Scientist: The binder covers a largely helical surface on a CBS domain-containing protein from Sulfolobaceae, where hydrophobic side chains lie among charged ones.

The target sequence is: MAITSRSLIKRSPVVVKVGTKAIDACKIMYQNNIGSVVIVNEKDYPVGIFTERDVLRAVACGKDLNDKVENLGTFGKLVTVKSNSSIGEIAEKMVKNNIRHIVVVDDEGKLIGVVSIKDIVNEKHVLDFLVRSELNWEGGTD

The starting design, a 65-residue minibinder, is: MEEGFRRLRRYFSPEDAAEGERLIREALRRGIREMSEAYEFLLRRAGPEKKELVYLTVLTAFADQ

Computed backbone of the complex, before any changes:
Amino acid sequence: MAITSRSLIKRSPVVVKVGTKAIDACKIMYQNNIGSVVIVNEKDYPVGIFTERDVLRAVACGKDLNDKVENLGTFGKLVTVKSNSSIGEIAEKMVKNNIRHIVVVDDEGKLIGVVSIKDIVNEKHVLDFLVRSELNWEGGTD
Amino acid sequence: MEEGFRRLRRYFSPEDAAEGERLIREALRRGIREMSEAYEFLLRRAGPEKKELVYLTVLTAFADQ
Repeated sequence: MAITSRSLIKRSPVVVKVGTKAIDACKIMYQNNIGSVVIVNEKDYPVGIFTERDVLRAVACGKDLNDKVENLGTFGKLVTVKSNSSIGEIAEKMVKNNIRHIVVVDDEGKLIGVVSIKDIVNEKHVLDFLVRSELNWEGGTD
Repeated sequence: MEEGFRRLRRYFSPEDAAEGERLIREALRRGIREMSEAYEFLLRRAGPEKKELVYLTVLTAFADQ
């Protein structure tokens, strides 16, 4: 069976709502041993993502972590894939958009989960599949 | 980084894997920290026929970051 974005998701996504303070999102990431949280709207649709790299950038730039996650992370132009997307598509989007975490949605845009770059690279069978089956993807950086 | 290089050897000739490693080390030395920039830097130097090597080199190198 083909390996898709859905098959890489092992747990429920960890979310925060629009307006959540970045410091509280940091605590959530630490408590859950994860590198990102998905920002959701009042209807629980994904509208952004806040990552440990966003925290690093914020601290390095002297930002206040009491500010909202949507001001310090990605908001408005969230990169996503569908649940049946190939690993090749996921990897291409990660490289093209310089992201290490990608949000997976269903056909209605409902949040299913997050796939990290490590979910692909650190699992030999996943990386084997990418190389053997998916390195024929078109265009890459075109 | 060392783990990314070992992964390249799994799929590419020793010569290609060594080229990928050399190029990604050069990109990082020059201060390139974004995958898209690294991809373009490597592709320009390795050539379009080595796109797959370049993609995997970048992907594996940045997974450890």

How do they fit together?

Colleague: All the structures and binding effects here are computed, and none is measured. The binder's third and fourth helices cover the target's Val95, Ile117 and Val121, while its first helix reaches Leu127.

Scientist: What does A63E do in the fourth helix?

Colleague: This mutant is a far poorer predicted binder. Ala63 nestles against the target's Ile117 and Val121, whereas glutamate touches only Val121. A charge probably suits this hydrophobic spot badly, even though the binder's Asp64 gains a salt bridge to Lys118.

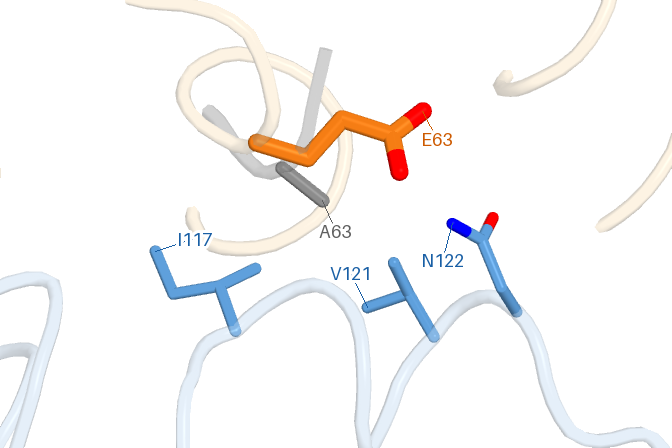
A63E near the target's Ile117, Val121 and Asn122, with the old side chain gray, the new one orange and target residues blue. Throughout, dashed lines are the polar contacts of just the one model drawn; a bond that most other predictions lack is treated as absent in the text.

Scientist: And E34Q, in the loop before the third helix?

Colleague: Predicted binding is about the same. Either side chain rests against the target's Asn98, so the charge seems dispensable. The parent sequence, our best so far, stays.

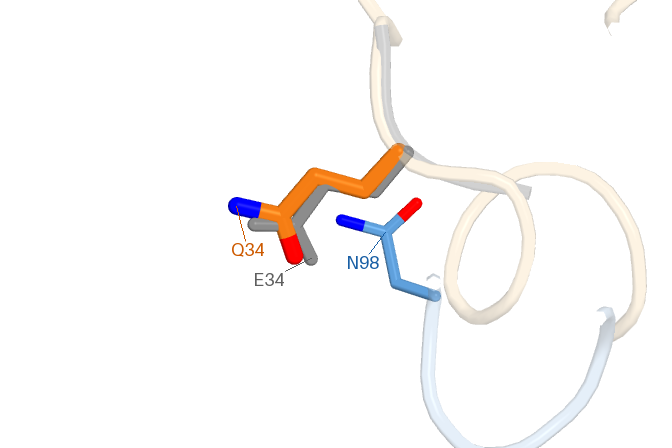
E34Q beside the target's Asn98.

Scientist: What about E19R in the second helix?

Colleague: It is expected to help, and joins the parent sequence. Glu19 has no lasting target contact. Arginine lies against the target's Trp137 and hydrogen-bonds to the backbone of Trp137 and Asp142, so its reach and hydrogen-bond donors seem to suit this acidic tail. The pose also shifts, rearranging the first helix's contacts.

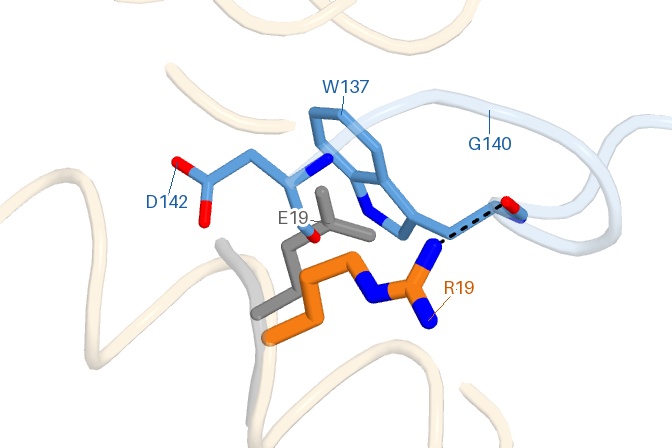
E19R with the target's Trp137, Gly140 and Asp142, the old binder superimposed on the new pose.

Scientist: And R19M at that same position?

Colleague: That gives a poorer predicted binder. Methionine loses the hold on the tail, and the pose moves again. It is long but has no side-chain donors, which suggests that arginine's polar tip matters. Arg19 stays.

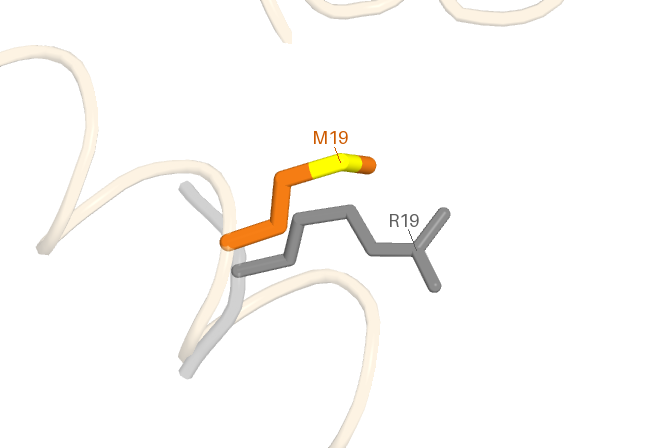
R19M, the old binder superimposed on the new pose, with no target residue near enough to draw.

Scientist: How does Y55F fare in the fourth helix?

Colleague: It makes little predicted difference. Phenylalanine gives up the hydrogen bond to the target's Gly88 backbone but still covers Gly88, Ala91, Glu92 and Val95. The ring apparently matters more than the hydroxyl. Tyr55 is kept.

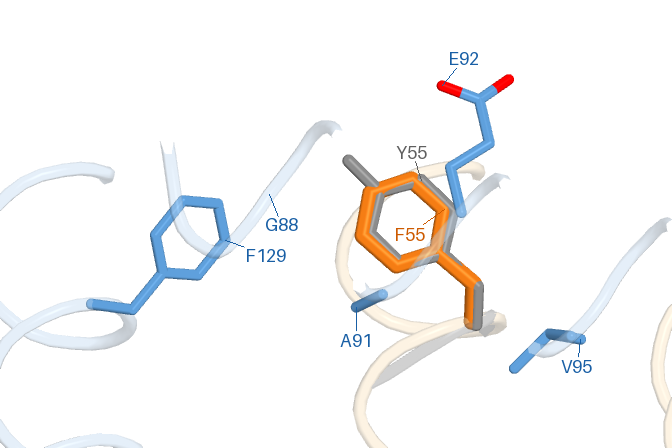
Y55F among the target's Gly88, Ala91, Glu92, Val95 and Phe129.

Scientist: What happens with E26R in the second helix?

Colleague: The mutant is a better predicted binder and becomes the parent sequence. Glu26 has no consistent partner, while arginine hydrogen-bonds to the backbone of the target's Asp142. Reversing the charge plausibly suits the acidic tail. The binder's Arg7 and Tyr11 also settle against Leu127, which may contribute.

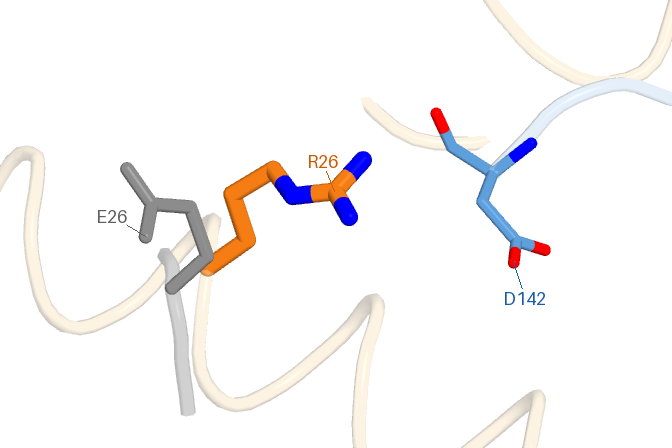
E26R near the target's Asp142.

Scientist: And L53M in the fourth helix?

Colleague: Expected binding hardly changes, so leucine remains. It touches the target's Leu135, Asn136 and Trp137, and methionine keeps only Leu135. The lost contacts seem to count for little.

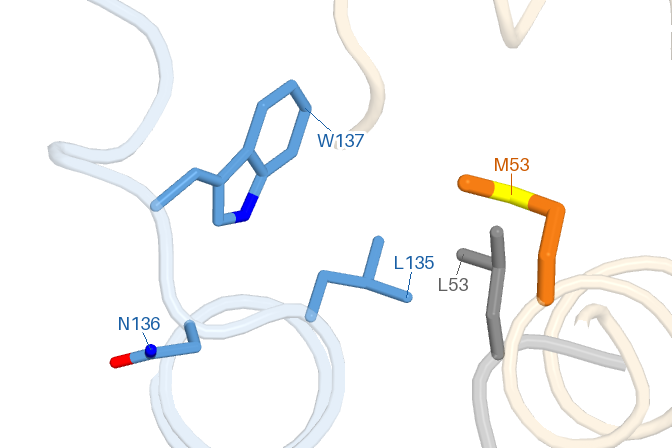
L53M with the target's Leu135, Asn136 and Trp137.

Scientist: What about V58I, further along that helix?

Colleague: The prediction is much the same, and Val58 stays. Both branched side chains meet the target's Val95, and the extra carbon finds no new partner.

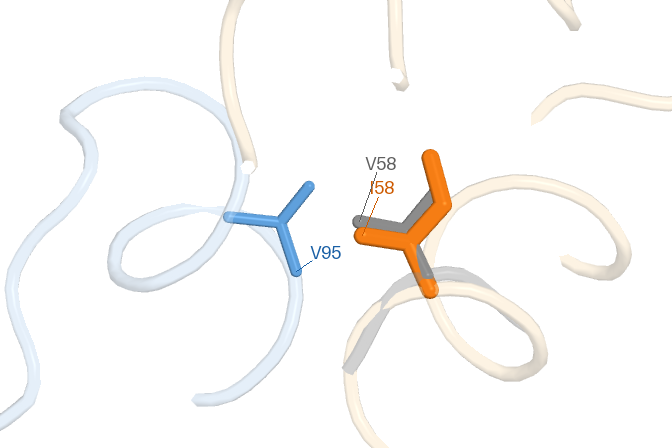
V58I against the target's Val95.

Scientist: What does D64N do, just past that helix?

Colleague: It is expected neither to help nor to hurt, and is not adopted. Asparagine loses the salt bridge to the target's Lys118. That pairing may be worth little because water competes for charges near a chain's end.

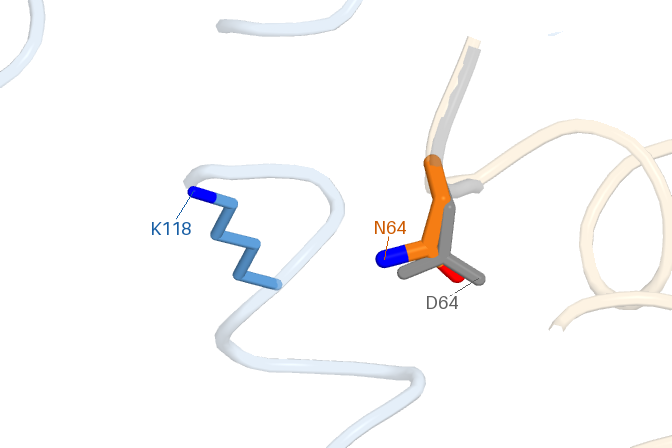
D64N near the target's Lys118.

Scientist: And A63E, on the present parent sequence?

Colleague: It is expected to hurt here too. Glutamate still touches the target's Ile117 and Val121, but the hydrogen bond linking this position to Arg100 through the backbone disappears. Both results point to a site that prefers a small, uncharged residue, so Ala63 remains.

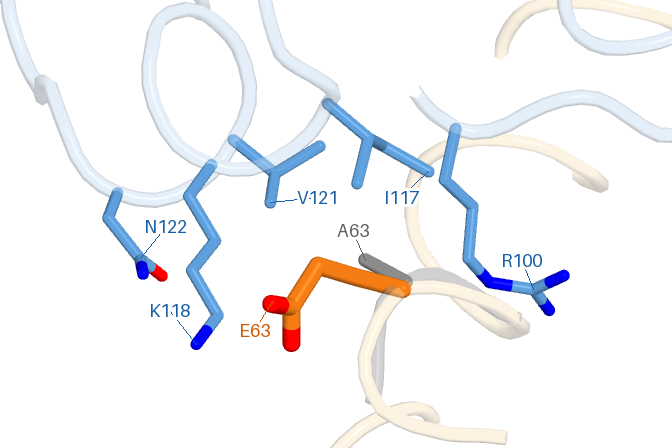
A63E amid the target's Arg100, Ile117, Lys118, Val121 and Asn122.

Scientist: How about L42M in the third helix?

Colleague: Predicted binding stays about level. Leucine only grazes the target's Trp137, and methionine makes fuller contact, but that brings no evident benefit. Leu42 is retained.

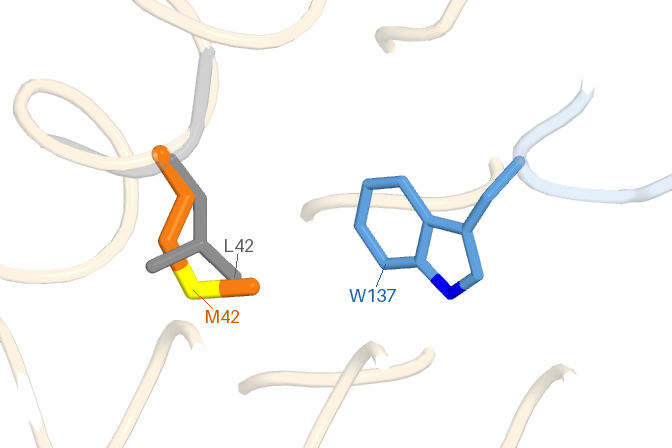
L42M beside the target's Trp137.

Scientist: What comes of T60I in the fourth helix?

Colleague: A better predicted binder, which becomes the parent sequence. Threonine just brushes the target's Val121 and Leu127, while isoleucine sits against Leu127. Replacing a hydroxyl with hydrocarbon probably suits this greasy patch. The binder's Arg7 also gains hydrogen bonds to Asn122 and the Val121 backbone, and its Phe12 meets Leu135, though its Asp16 lets go of the tail.

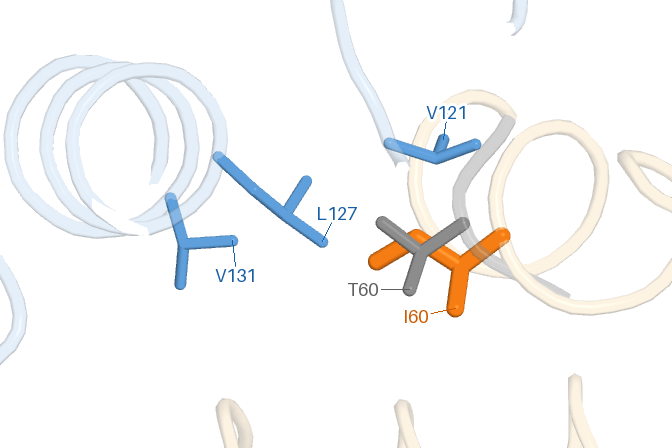
T60I with the target's Val121, Leu127 and Val131.

Scientist: And K50N, in the loop before that helix?

Colleague: No real change is predicted. Neither side chain engages the target consistently, and Lys50 stays.

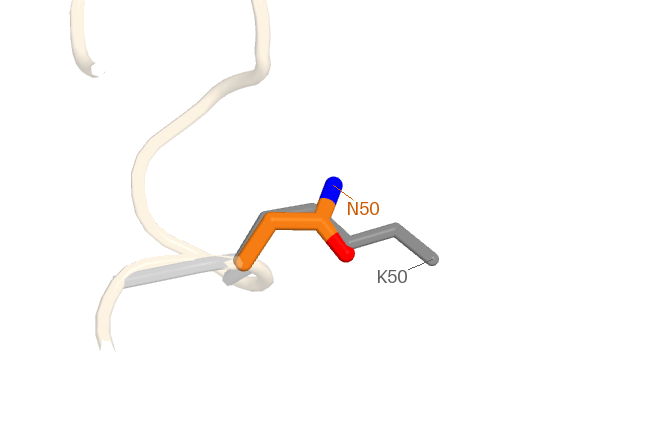
K50N, with no target residue near enough to draw.

Scientist: What does M35Y do in the third helix?

Colleague: The substitution is expected to hurt, so methionine remains. Tyrosine keeps the contacts with the target's Val95, Asn98 and Ile117, and adds a hydrogen bond to Arg100. However, the binder's Phe62 loses its backbone hydrogen bond to Arg100, and its Leu59 leaves Val121. The rigid ring may disturb neighbors that flexible methionine accommodates.

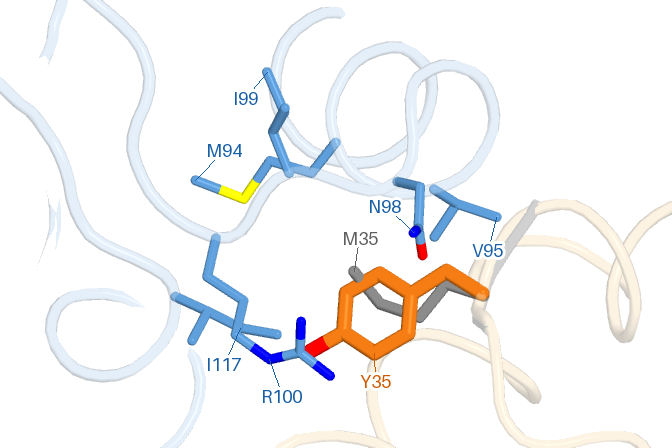
M35Y among the target's Met94, Val95, Asn98, Ile99, Arg100 and Ile117.

Scientist: And I60K, back in the fourth helix?

Colleague: This is a much poorer predicted binder, and Ile60 stays. Lysine loses the target's Leu127 and scarcely reaches Val121. The pose shifts, with the binder's Arg7 losing its hydrogen bonds there and its Tyr11 leaving Leu127. Isoleucine, threonine and lysine together suggest that this site rewards hydrophobicity and resists charge.

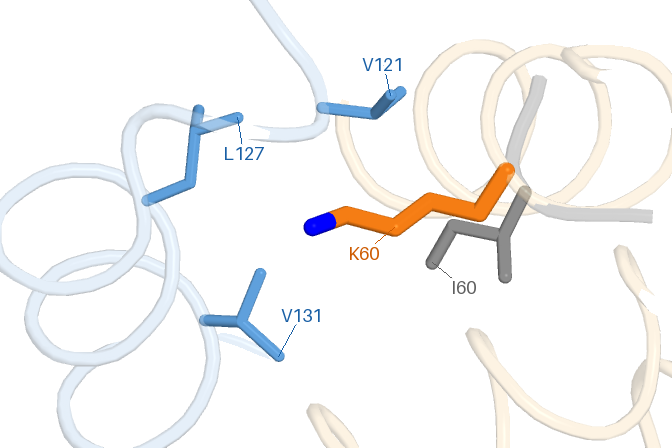
I60K with the target's Val121, Leu127 and Val131.

Scientist: What about L53F in the same helix?

Colleague: Expected binding is essentially unchanged, so Leu53 is kept. Phenylalanine makes only glancing contact with the target's Leu135, which leucine touches more fully. As with methionine, the position appears tolerant.

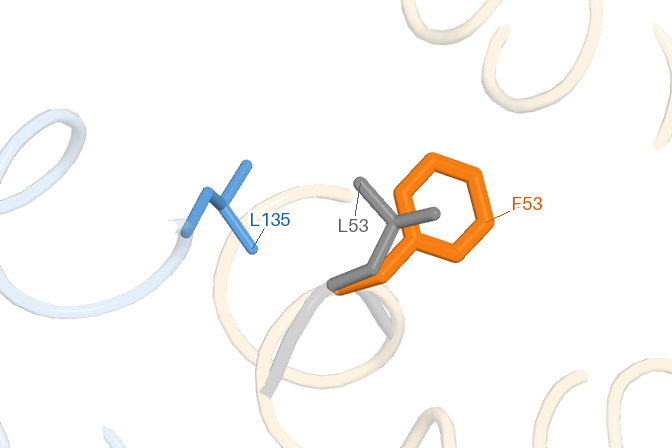
L53F near the target's Leu135.

Scientist: Which design comes out best overall?

Colleague: The one carrying E19R, E26R and T60I. It is a far better predicted binder than the start, with a confidently modelled interface.

Its sequence is: MEEGFRRLRRYFSPEDAARGERLIRRALRRGIREMSEAYEFLLRRAGPEKKELVYLTVLIAFADQ

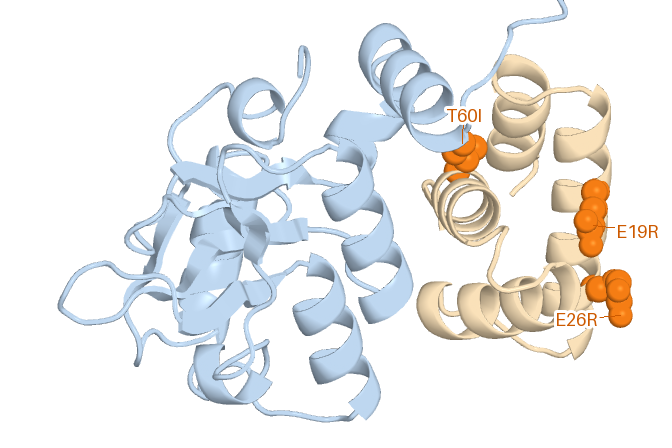
The final complex, with the target pale blue, the binder pale orange and side chains that differ from the start as orange spheres.

Scientist: So what does this target want from a binder?

Colleague: The predictions favor a hydrophobic center. The binder's Met35, Tyr55, Val58 and Leu59 surround the target's Val95, its Ala63 meets Ile117 and Val121, and its Ile60 and Tyr11 cover Leu127. Position 35 does better with flexible methionine than tyrosine, 55 accepts either aromatic ring tried, 60 prefers branched hydrocarbon, and 63 suits small alanine.

Around that center, the binder's Arg7 hydrogen-bonds to the target's Val121 and Asn122, and backbone hydrogen bonds secure Val95, Asn98 and Arg100. Arginine is favored over glutamate at binder positions 19 and 26, possibly because of the acidic tail, although neither keeps a steady contact in the final model. The changes to avoid are lysine at 60, glutamate at 63, tyrosine at 35 and methionine at 19.